The surface covered by this nanobody lay on a response regulatory domain-containing protein from Bacteroidota. It consisted mainly of a helix, with exposed hydrophobic side chains bordered by acidic ones, and a neighbouring loop whose backbone was open to hydrogen bonding. All structures and outcomes described here were computed from a model, and although plausible, none was checked by experiment.

Target sequence: MNKKILVLEKNRDILELINIVLTDEGYHVDLLSSEKEIFEHIRNFQPDAILLDVISPTEEGTALCKTIKAAEDFSHIPVIVLSTHPKPEIVKEICADEVVAKPFDISFLLSTIAHQLISA

Starting nanobody: EVQLLESGGGEVQPGGSLRLSCAASGFTVSSSYMSWYRQAPGKQREWVSTIGRSGLTLYAESVKGRFTISRDNAKNTLYLQMSSLRAEDTAVYYCAKRPDVLASGPLEELFYWGQGTLVTVKP

Co-folded model of the target and the binder:
């Protein structure tokens, strides 16, 4: 399995754990702790899925997800949002292909990623 | 109840070797993400190595090529083989079970920690 996952997560401890978990499953992983260069990373890494753990209930929290899905070159890439949003279905209606509510089991995250990759 | 008991620490000369053990109970080591951490005097605890459920191993750059993490599933025990030891490796070494759940906040508060074993590399 050589699928490529781009991960954006500002919390270093969570980013490290996600890296370990995804690498253990055989994914290639590109890790970002800031959204500032994300489009360069998407273009260069050519991810098969994008995992965003920076979405908050504010407009700023969903803006990146919307921008990715609006870009024709990137709109085909599944975007999975890890969210503490009290109504996660709203994030899915706005932009995300799937939303995983925190707290979550690591096994559930892995199955969600695998499901999105099959659909791609 | 999750319990982790480290052993194998001691004094060693520079360039020497030690093998640390972490006997686990209350869970299955091979079904968990297991790590070694260390804390030198006056410093924050730092990550050393992790073994994943598949057996994939990851290492901090400072120990890569010198330390080897492994496990014995029949004994439910995690190991850290340390070679080419240096003075800067002097620390209390901790075995850790990582959480199975991702939540907001400091993940290290969700870890299960052993009591630690002291490794001293003589000057």
């Amino acid at each position: 399995m050589n699928k490529k996952i781009l991960v954006l997560e500002k919390n270093r401890d969570i980013l490290e754990l996600i890296n370990i978990v995804l690498t253990d499953e055989g994914y290639h992983v590109d890790l970002l702790s800031s959204e500032k260069e994300i489009f360069e990373h998407i273009r260069n890494f050519q991810p098969d899925a994008i995992l965003l753990d920076v979405i908050s209930p504010t407009e700023e929290g969903t803006a990146l997800c919307k921008t990715i899905k609006a870009a024709e070159d990137f709109s085909h890439i599944p975007v999975i949002v890890l969210s503490t949003h009290p109504k996660p279905e709203i994030v899915k209606e706005i932009c995300a292909d799937e939303v995983v509510a925190k707290p979550f089991d690591i096994s559930f995250l892995l199955s969600t990623i695998a499901h999105q990759l099959i659909s791609a | 109840e999750v319990q982790l008991l480290e052993s194998g620490g001691g004094e060693v000369q520079p360039g020497g070797s030690l093998r640390l053990s972490c006997a686990a109970s209350g869970f299955t080591v091979s079904s968990s993400y297991m790590s070694w951490y260390r804390q030198a005097p006056g410093k924050q605890r730092e990550w050393v190595s992790t073994i994943g459920r598949s057996g994939l191993t990851l290492y901090a750059e400072s120990v890569k090529g010198r330390f080897t993490i492994s496990r014995d599933n029949a004994k439910n025990t995690l190991y850290l083989q340390m070679s080419s030891l240096r003075a800067e490796d002097t620390a209390v070494y901790y075995c850790a079970k990582r959480p199975d759940v991702l939540a907001s906040g400091p993940l290290e508060e969700l870890f299960y920690w052993g009591q630690g074993t002291l490794v001293t590399v003589k000057p």

Residues are numbered sequentially along each chain, without an antibody numbering scheme. At the start, the binder's Tyr33 in CDR1 rested against target Ile20, Val21, Asp24 and Ile106. In CDR2, Thr50, Leu56 and Leu58 lay along the target helix, while Arg53 and Ser54 hydrogen-bonded to its Asp24. CDR3 reached the loop, where binder Asp100 and Leu102 formed backbone-to-backbone hydrogen bonds with target Ile106 and Phe104, respectively. Each round mutated the running best, which was initially this design.

Round 1 combined L58N and L107I, and the variant came out about level with the starting design in the prediction. Binder Leu58 had packed against target Ile20, which asparagine only grazed. Binder Ile107 kept leucine's contact with target Asp13 but lost Ile14 and Leu17. The thinner contacts did not explain the even result, and neither mutation was carried forward.

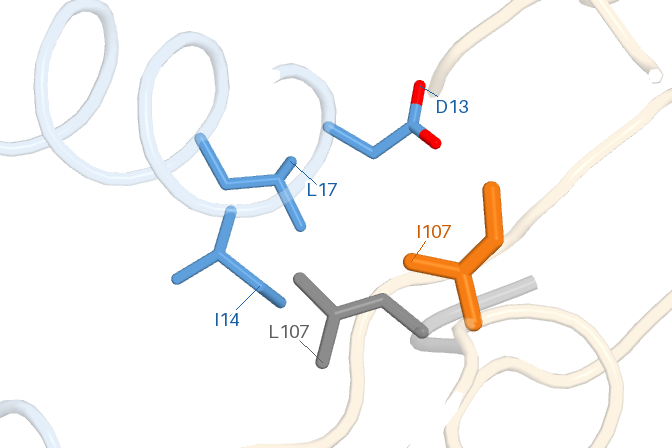
L107I beside target Asp13, Ile14 and Leu17, with the old side chain in gray, the new one in orange and target residues in blue. These views use one predicted model apiece and draw its polar contacts as dashes; the text goes by what most predictions agree on, which may be fewer bonds.

Round 2 tested Y33L, which underperformed in silico. The binder's tyrosine had spanned the target helix and Ile106, whereas the leucine variant could not be placed reliably on the target. Losing that broad contact may have been the cost, though there were no new contacts to inspect. The starting design stayed.

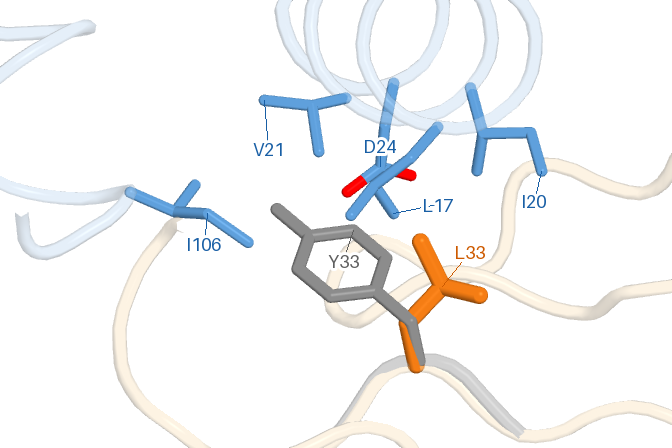
Y33L laid onto the earlier design's pose, with target Leu17, Ile20, Val21, Asp24 and Ile106.

In round 3, Y33L together with L56P and V101R gave a poorer predicted binder. Binder Leu56 had touched target Thr23 and Asp24, and binder Val101 had met target Pro103. The model again found no dependable arrangement. Since Y33L had already fallen behind alone, the other two mutations could not be judged, and all three were dropped.

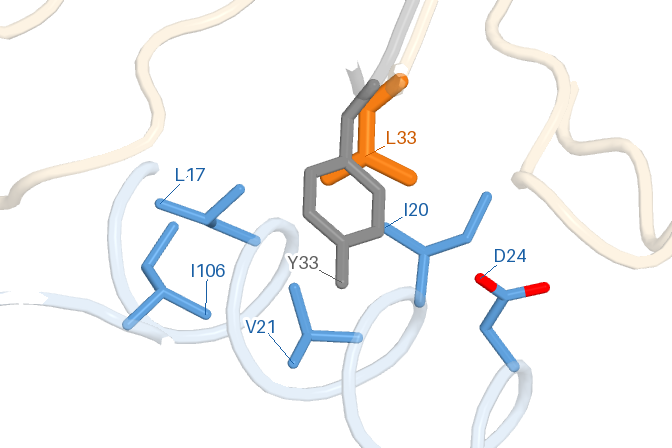
Y33L near target Leu17, Ile20, Val21, Asp24 and Ile106.

Round 4 introduced G52L, D100E and L102Q, and the variant was predicted to bind worse. Its position on the target was uncertain. Binder Leu102 had nestled among target Leu17, Ile18 and Phe104, a hydrophobic setting likely to suit polar glutamine poorly. The larger residues at binder positions 52 and 100, near target Asp24 and Ile106 respectively, could also have contributed. None was retained.

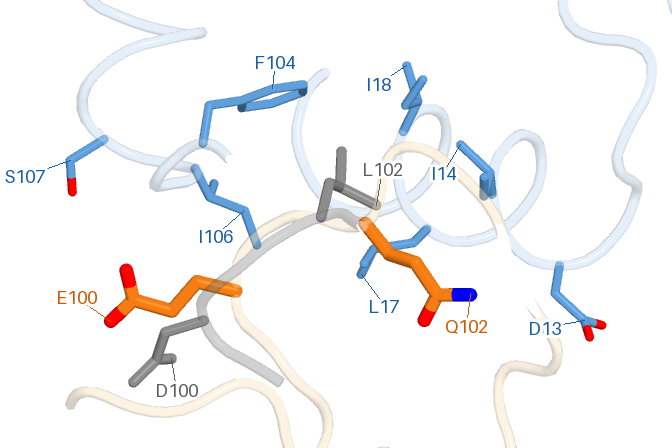
L102Q and D100E laid onto the earlier design's pose, with target residues including Leu17, Ile18, Phe104 and Ile106.

Round 5 tested R98L, which outperformed the running best in silico by a wide margin. Arg98 in the binder's CDR3 had only brushed target Glu16, Leu17 and Ile20, whereas leucine packed against Leu17. Binder Phe111 also gained contact with that residue, although binder Tyr33 lost target Ile20 and binder Leu107 lost target Ile14.

Burying a charge without a close partner is costly, because it must give up its surrounding water. A nonpolar side chain probably suited this part of the helix better for that reason. The R98L variant became the running best.

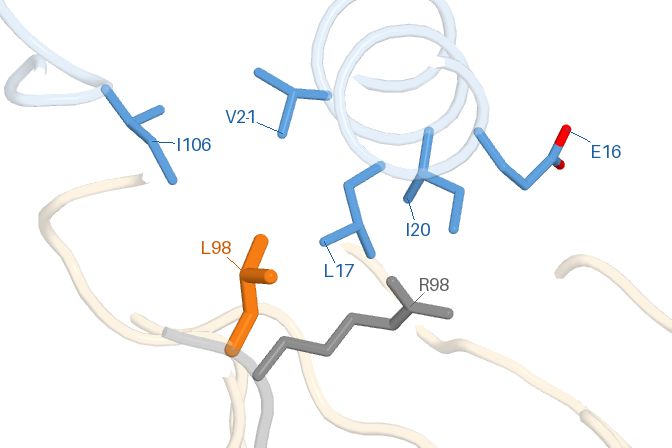
R98L with target Glu16, Leu17, Ile20, Val21 and Ile106.

With G52K, round 6 came out far behind in the prediction. Binder Gly52 had made only glancing contact with target Asp24, and the lysine variant had no trustworthy placement. A positive charge near an aspartate can look attractive, but glycine takes little room and permits unusual backbone angles, either of which CDR2 may have needed. The glycine stayed.

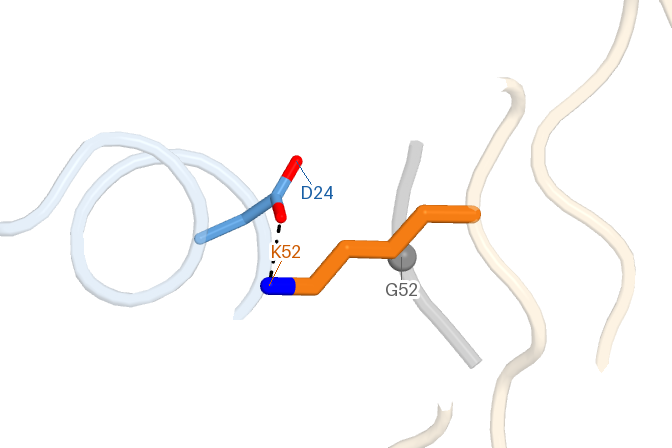
G52K with target Asp24.

Round 7 paired D100F with V101W, a combination predicted to destabilize the complex. Binder Phe100 preserved the backbone hydrogen bond to target Ile106 but added no packing. Binder Val101 had by now been resting on target Pro103 and Phe104, while tryptophan merely skimmed Phe104 and Asp105. The extra bulk apparently found no snug fit, and the pair was discarded.

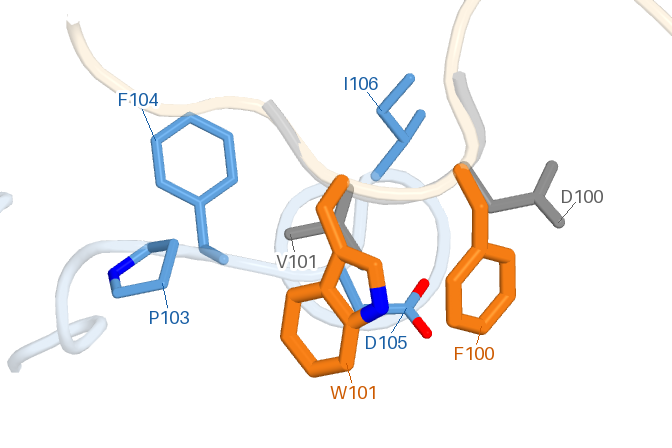
D100F and V101W beside target Pro103, Phe104, Asp105 and Ile106.

Round 8 brought L56Y and D100W, which together underperformed in silico. Binder Tyr56 touched target Thr23 just as leucine had. Binder Trp100 kept the backbone bond to target Ile106 and also packed against it. These contacts did not account for the decline, a reminder that an added contact need not improve a design. The running best was unchanged.

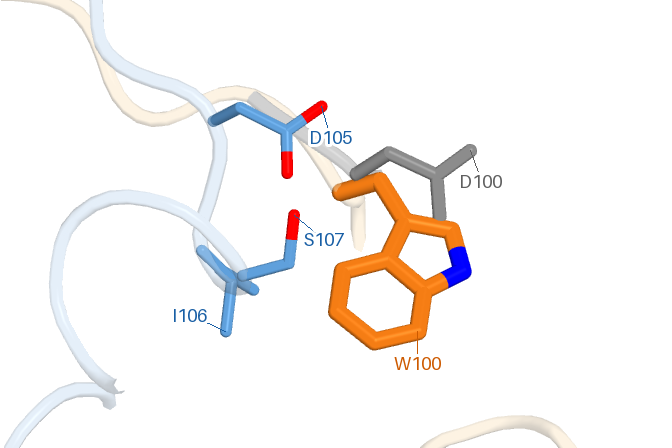
D100W with target Asp105, Ile106 and Ser107.

In round 9, L58F and V101Y gave a better predicted binder. Binder Phe58 kept leucine's contact with target Ile20 and extended to Thr23. Binder Tyr101 exchanged valine's packing for light contact with target Phe104, Asp105 and Ile106, and binder Phe111 slipped off target Leu17. Wider coverage of the helix by the phenyl ring was a plausible source of the gain, but the two mutations were not separated. Both joined R98L in the running best.

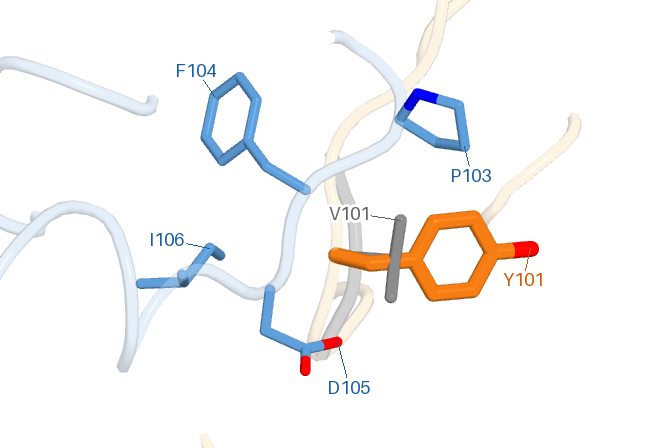
V101Y beside target Pro103, Phe104, Asp105 and Ile106.

Round 10 combined P99R, L107I and L110Y, and the variant came out ahead in the prediction. Binder Leu110 had lacked a consistent partner, whereas tyrosine reached target Ile14. Binder position 99 still only grazed target Ile106, and position 107 still lay on target Asp13 and Leu17. Elsewhere, the binder's framework Trp47 gained target Ile20 and its Leu98 gained target Ile106, while its Leu102 lost target Leu17. Covering more hydrophobic surface may have helped, though no single mutation could be credited. All three were carried forward.

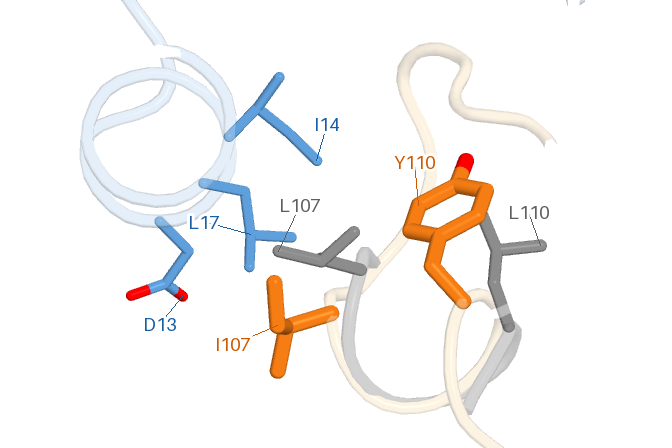
L107I and L110Y with target Asp13, Ile14 and Leu17.

Round 11 tested S31T and left predicted binding essentially unchanged. Neither serine nor threonine at this CDR1 position made lasting contact with the target, so the added methyl group presumably had little to act on. The running best kept its serine.

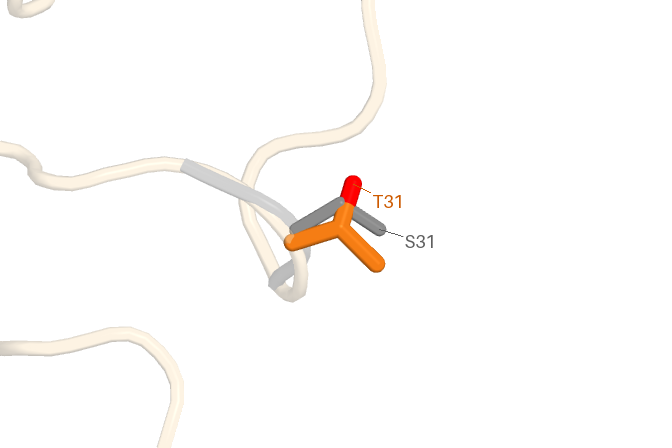
S31T, with no target residue near enough to be drawn.

Round 12 made F58S, Y101V and Y110L, and the variant was predicted to bind worse. The two restored binder residues still found partners, with Val101 on target Pro103 and Asp105, and Leu110 on target Ile14 and Leu17. Binder Ser58, however, lost the ring's contacts with target Ile20 and Thr23, and binder Trp47 also left Ile20. Uncovering that stretch of helix was a likely cause, although the reversions might have shared in it. The set was rejected.

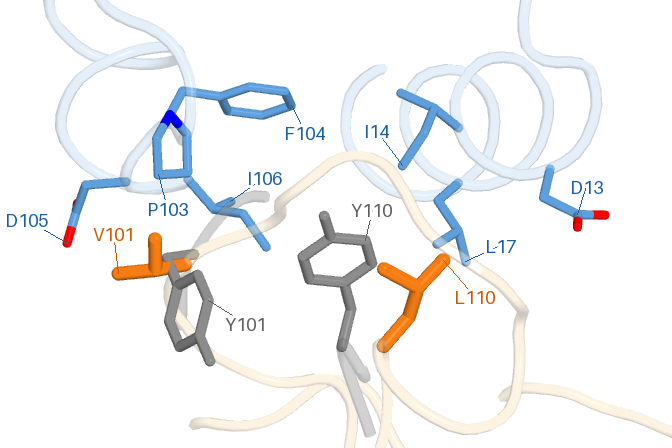
Y101V and Y110L with target residues including Ile14, Leu17, Pro103 and Asp105.

Round 13 introduced Y33T, L98F and L102W, which roughly tied with the running best in silico. Binder Thr33 gave up tyrosine's contacts with target Val21 and Asp24, while binder Phe98 picked up Val21 in addition to Leu17 and Ile106. Binder Trp102 kept leucine's interactions with target Phe104 and Ile106, reached target Ile14, Leu17 and Ile18, and hydrogen-bonded to target Asp53. Gains in CDR3 may have offset a loss in CDR1, which suggested that the tyrosine was replaceable when other residues covered nearby surface. The variant was not adopted.

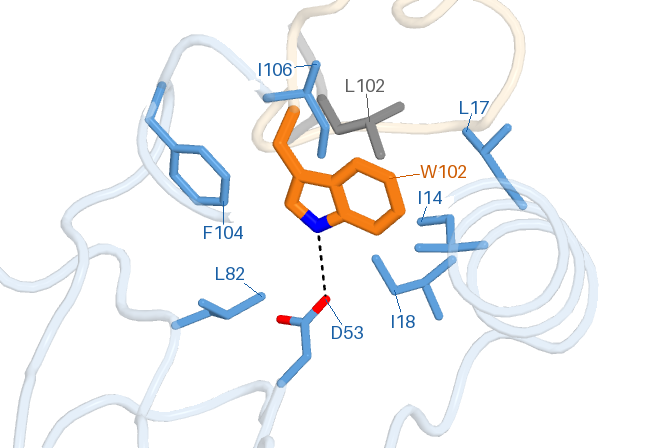
L102W among target Ile14, Leu17, Ile18, Asp53, Leu82, Phe104 and Ile106.

In round 14, F58R and G105K produced a much poorer predicted binder. Binder Arg58 still touched target Ile20 and replaced packing on Thr23 with a hydrogen bond. Binder Gly105 had lightly touched target Asn11 and Ile14, whereas lysine found no stable partner. Binder Tyr101 gained contact with target Asp105, but a charge beside hydrophobic surface or the loss of a flexible glycine may have outweighed this. Both mutations were dropped.

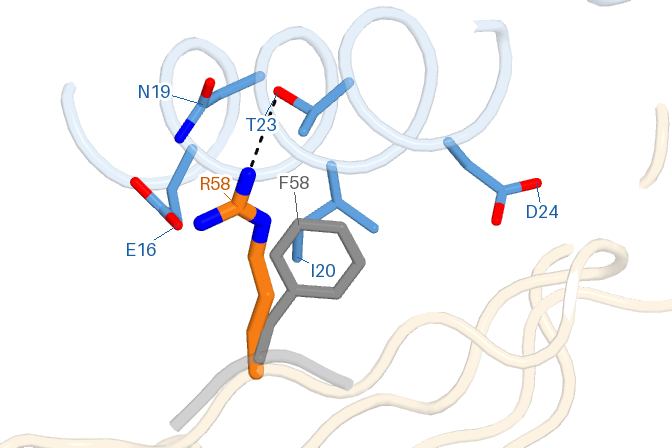
F58R with target Glu16, Asn19, Ile20, Thr23 and Asp24.

Round 15 tested Y33E, which was predicted to destabilize the complex severely. The binder's tyrosine had packed against target Val21 and Asp24. Glutamate removed that packing and set a negative charge close to the same aspartate, so repulsion probably compounded the loss of the ring. Tyrosine was retained.

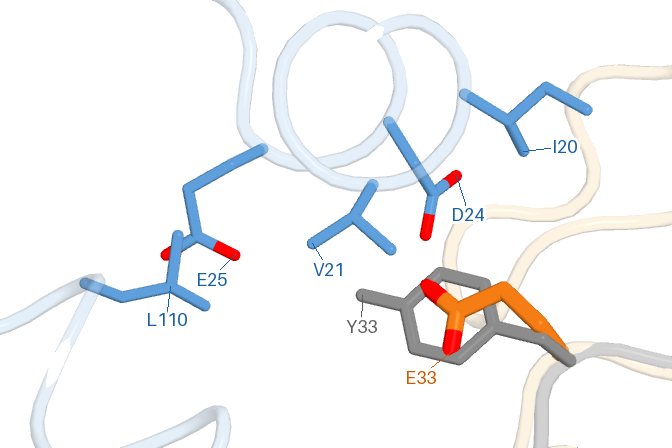
Y33E with target Ile20, Val21, Asp24, Glu25 and Leu110.

Round 16 changed CDR2 with R53N, S54H and G55N, and came out behind in the prediction. The backbone hydrogen bonds to target Asp24 survived, and binder position 55 still only brushed it. Lost were the salt bridge from binder Arg53 to target Glu25 and the side-chain bond from binder Ser54 to target Asp24. Binder His54 packed on both acids and bonded to Glu25, while binder Tyr33 and Phe58 gained interactions with target Asp24. These replacements may have been worth less than the originals, or losing the glycine may have strained the loop. The running best stood.

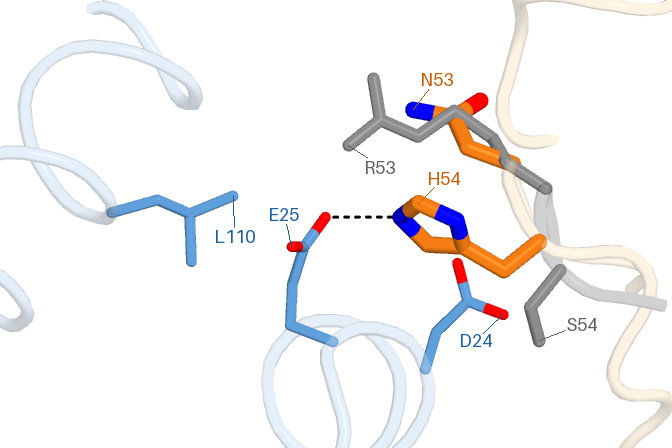
S54H and R53N with target Asp24, Glu25 and Leu110.

Round 17 combined Y33M, F58P and I107P, and the variant underperformed heavily in silico. Binder Met33 retained tyrosine's partners and added target Ile20, and binder Leu102 regained target Leu17. However, binder Pro58 lost target Ile20 and Thr23, and binder Pro107 kept target Asp13 but lost Leu17. Proline restricts the backbone and lacks an amide hydrogen, so distortion may have accompanied the lost packing. Nothing was carried forward.

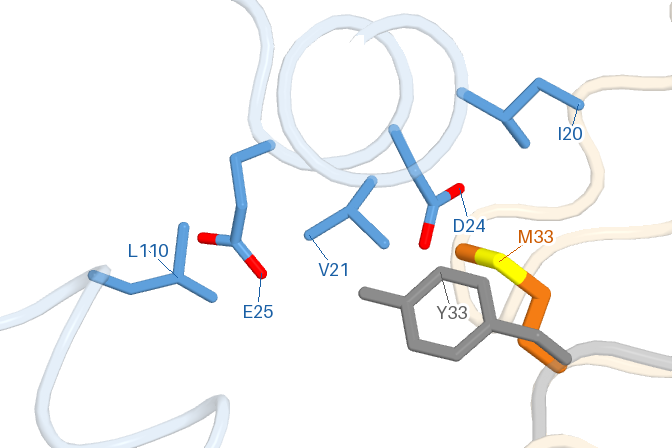
Y33M with target Ile20, Val21, Asp24, Glu25 and Leu110.

Round 18 made R53K, L98V and D100I, and the variant was predicted to bind far worse. Binder Lys53 kept the backbone bond to target Asp24 but, despite its charge, lost the salt bridge to Glu25. The shorter binder Val98 held target Leu17 but no longer reached Ile106. Those losses seemed to outweigh the gains: binder Ile100 replaced a like-charge encounter with packing on target Asp105, binder Tyr33 bonded to target Asp24, and binder Leu102 touched target Leu17. The mutations were not kept.

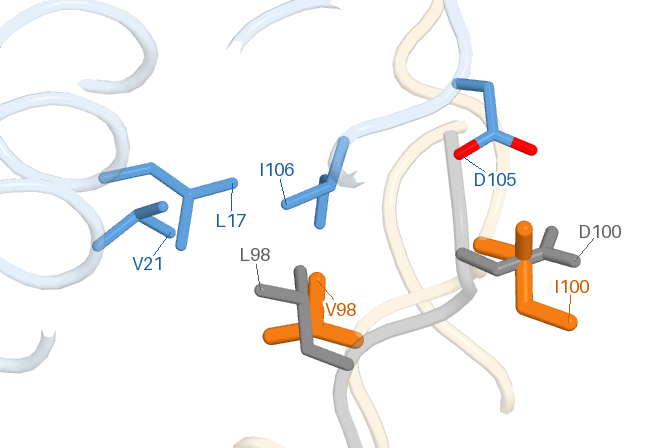
D100I and L98V with target Leu17, Val21, Asp105 and Ile106.

The best design overall was the one from round 10. It carried L58F, R98L, P99R, V101Y, L107I and L110Y, and was predicted to bind far better than the starting nanobody, with a confidently modelled interface.

Final sequence: EVQLLESGGGEVQPGGSLRLSCAASGFTVSSSYMSWYRQAPGKQREWVSTIGRSGLTFYAESVKGRFTISRDNAKNTLYLQMSSLRAEDTAVYYCAKLRDYLASGPIEEYFYWGQGTLVTVKP

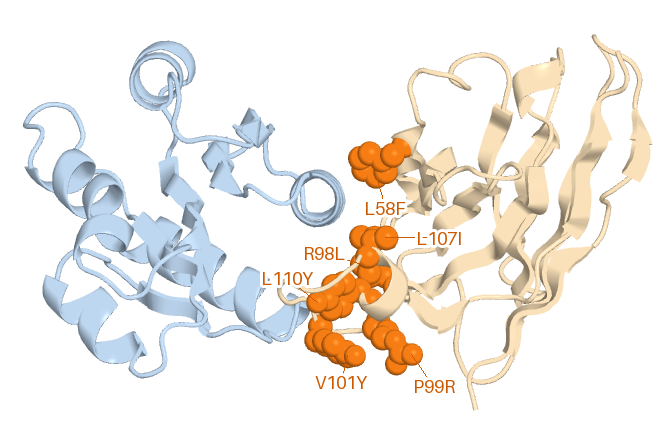
The whole final complex, with the target in pale blue, the binder in pale orange and side chains that differ from the start as orange spheres.

Against this target, the predictions favored hydrophobic cover over the helix face formed by Ile14, Leu17, Ile20 and Val21. The clearest evidence was for leucine in place of arginine at binder position 98, against target Leu17. The favored design also placed aromatic rings at binder positions 33, 58 and 110, although support for the latter two, as for binder Arg99, Tyr101 and Ile107, came only from combined mutations.

Around that core, the predictions favored keeping binder Arg53 and Ser54 against target Asp24 and Glu25, and keeping the backbone of binder positions 100 and 102 paired with target Ile106 and Phe104. Binder position 102 suited a hydrophobic side chain, with tryptophan tolerated in one combination. The predictions disfavored glutamate or leucine at binder position 33 and lysine at 52. They also went against combinations that replaced the binder's glycines at 52, 55 or 105, put serine, arginine or proline at 58, or added bulky rings at 100.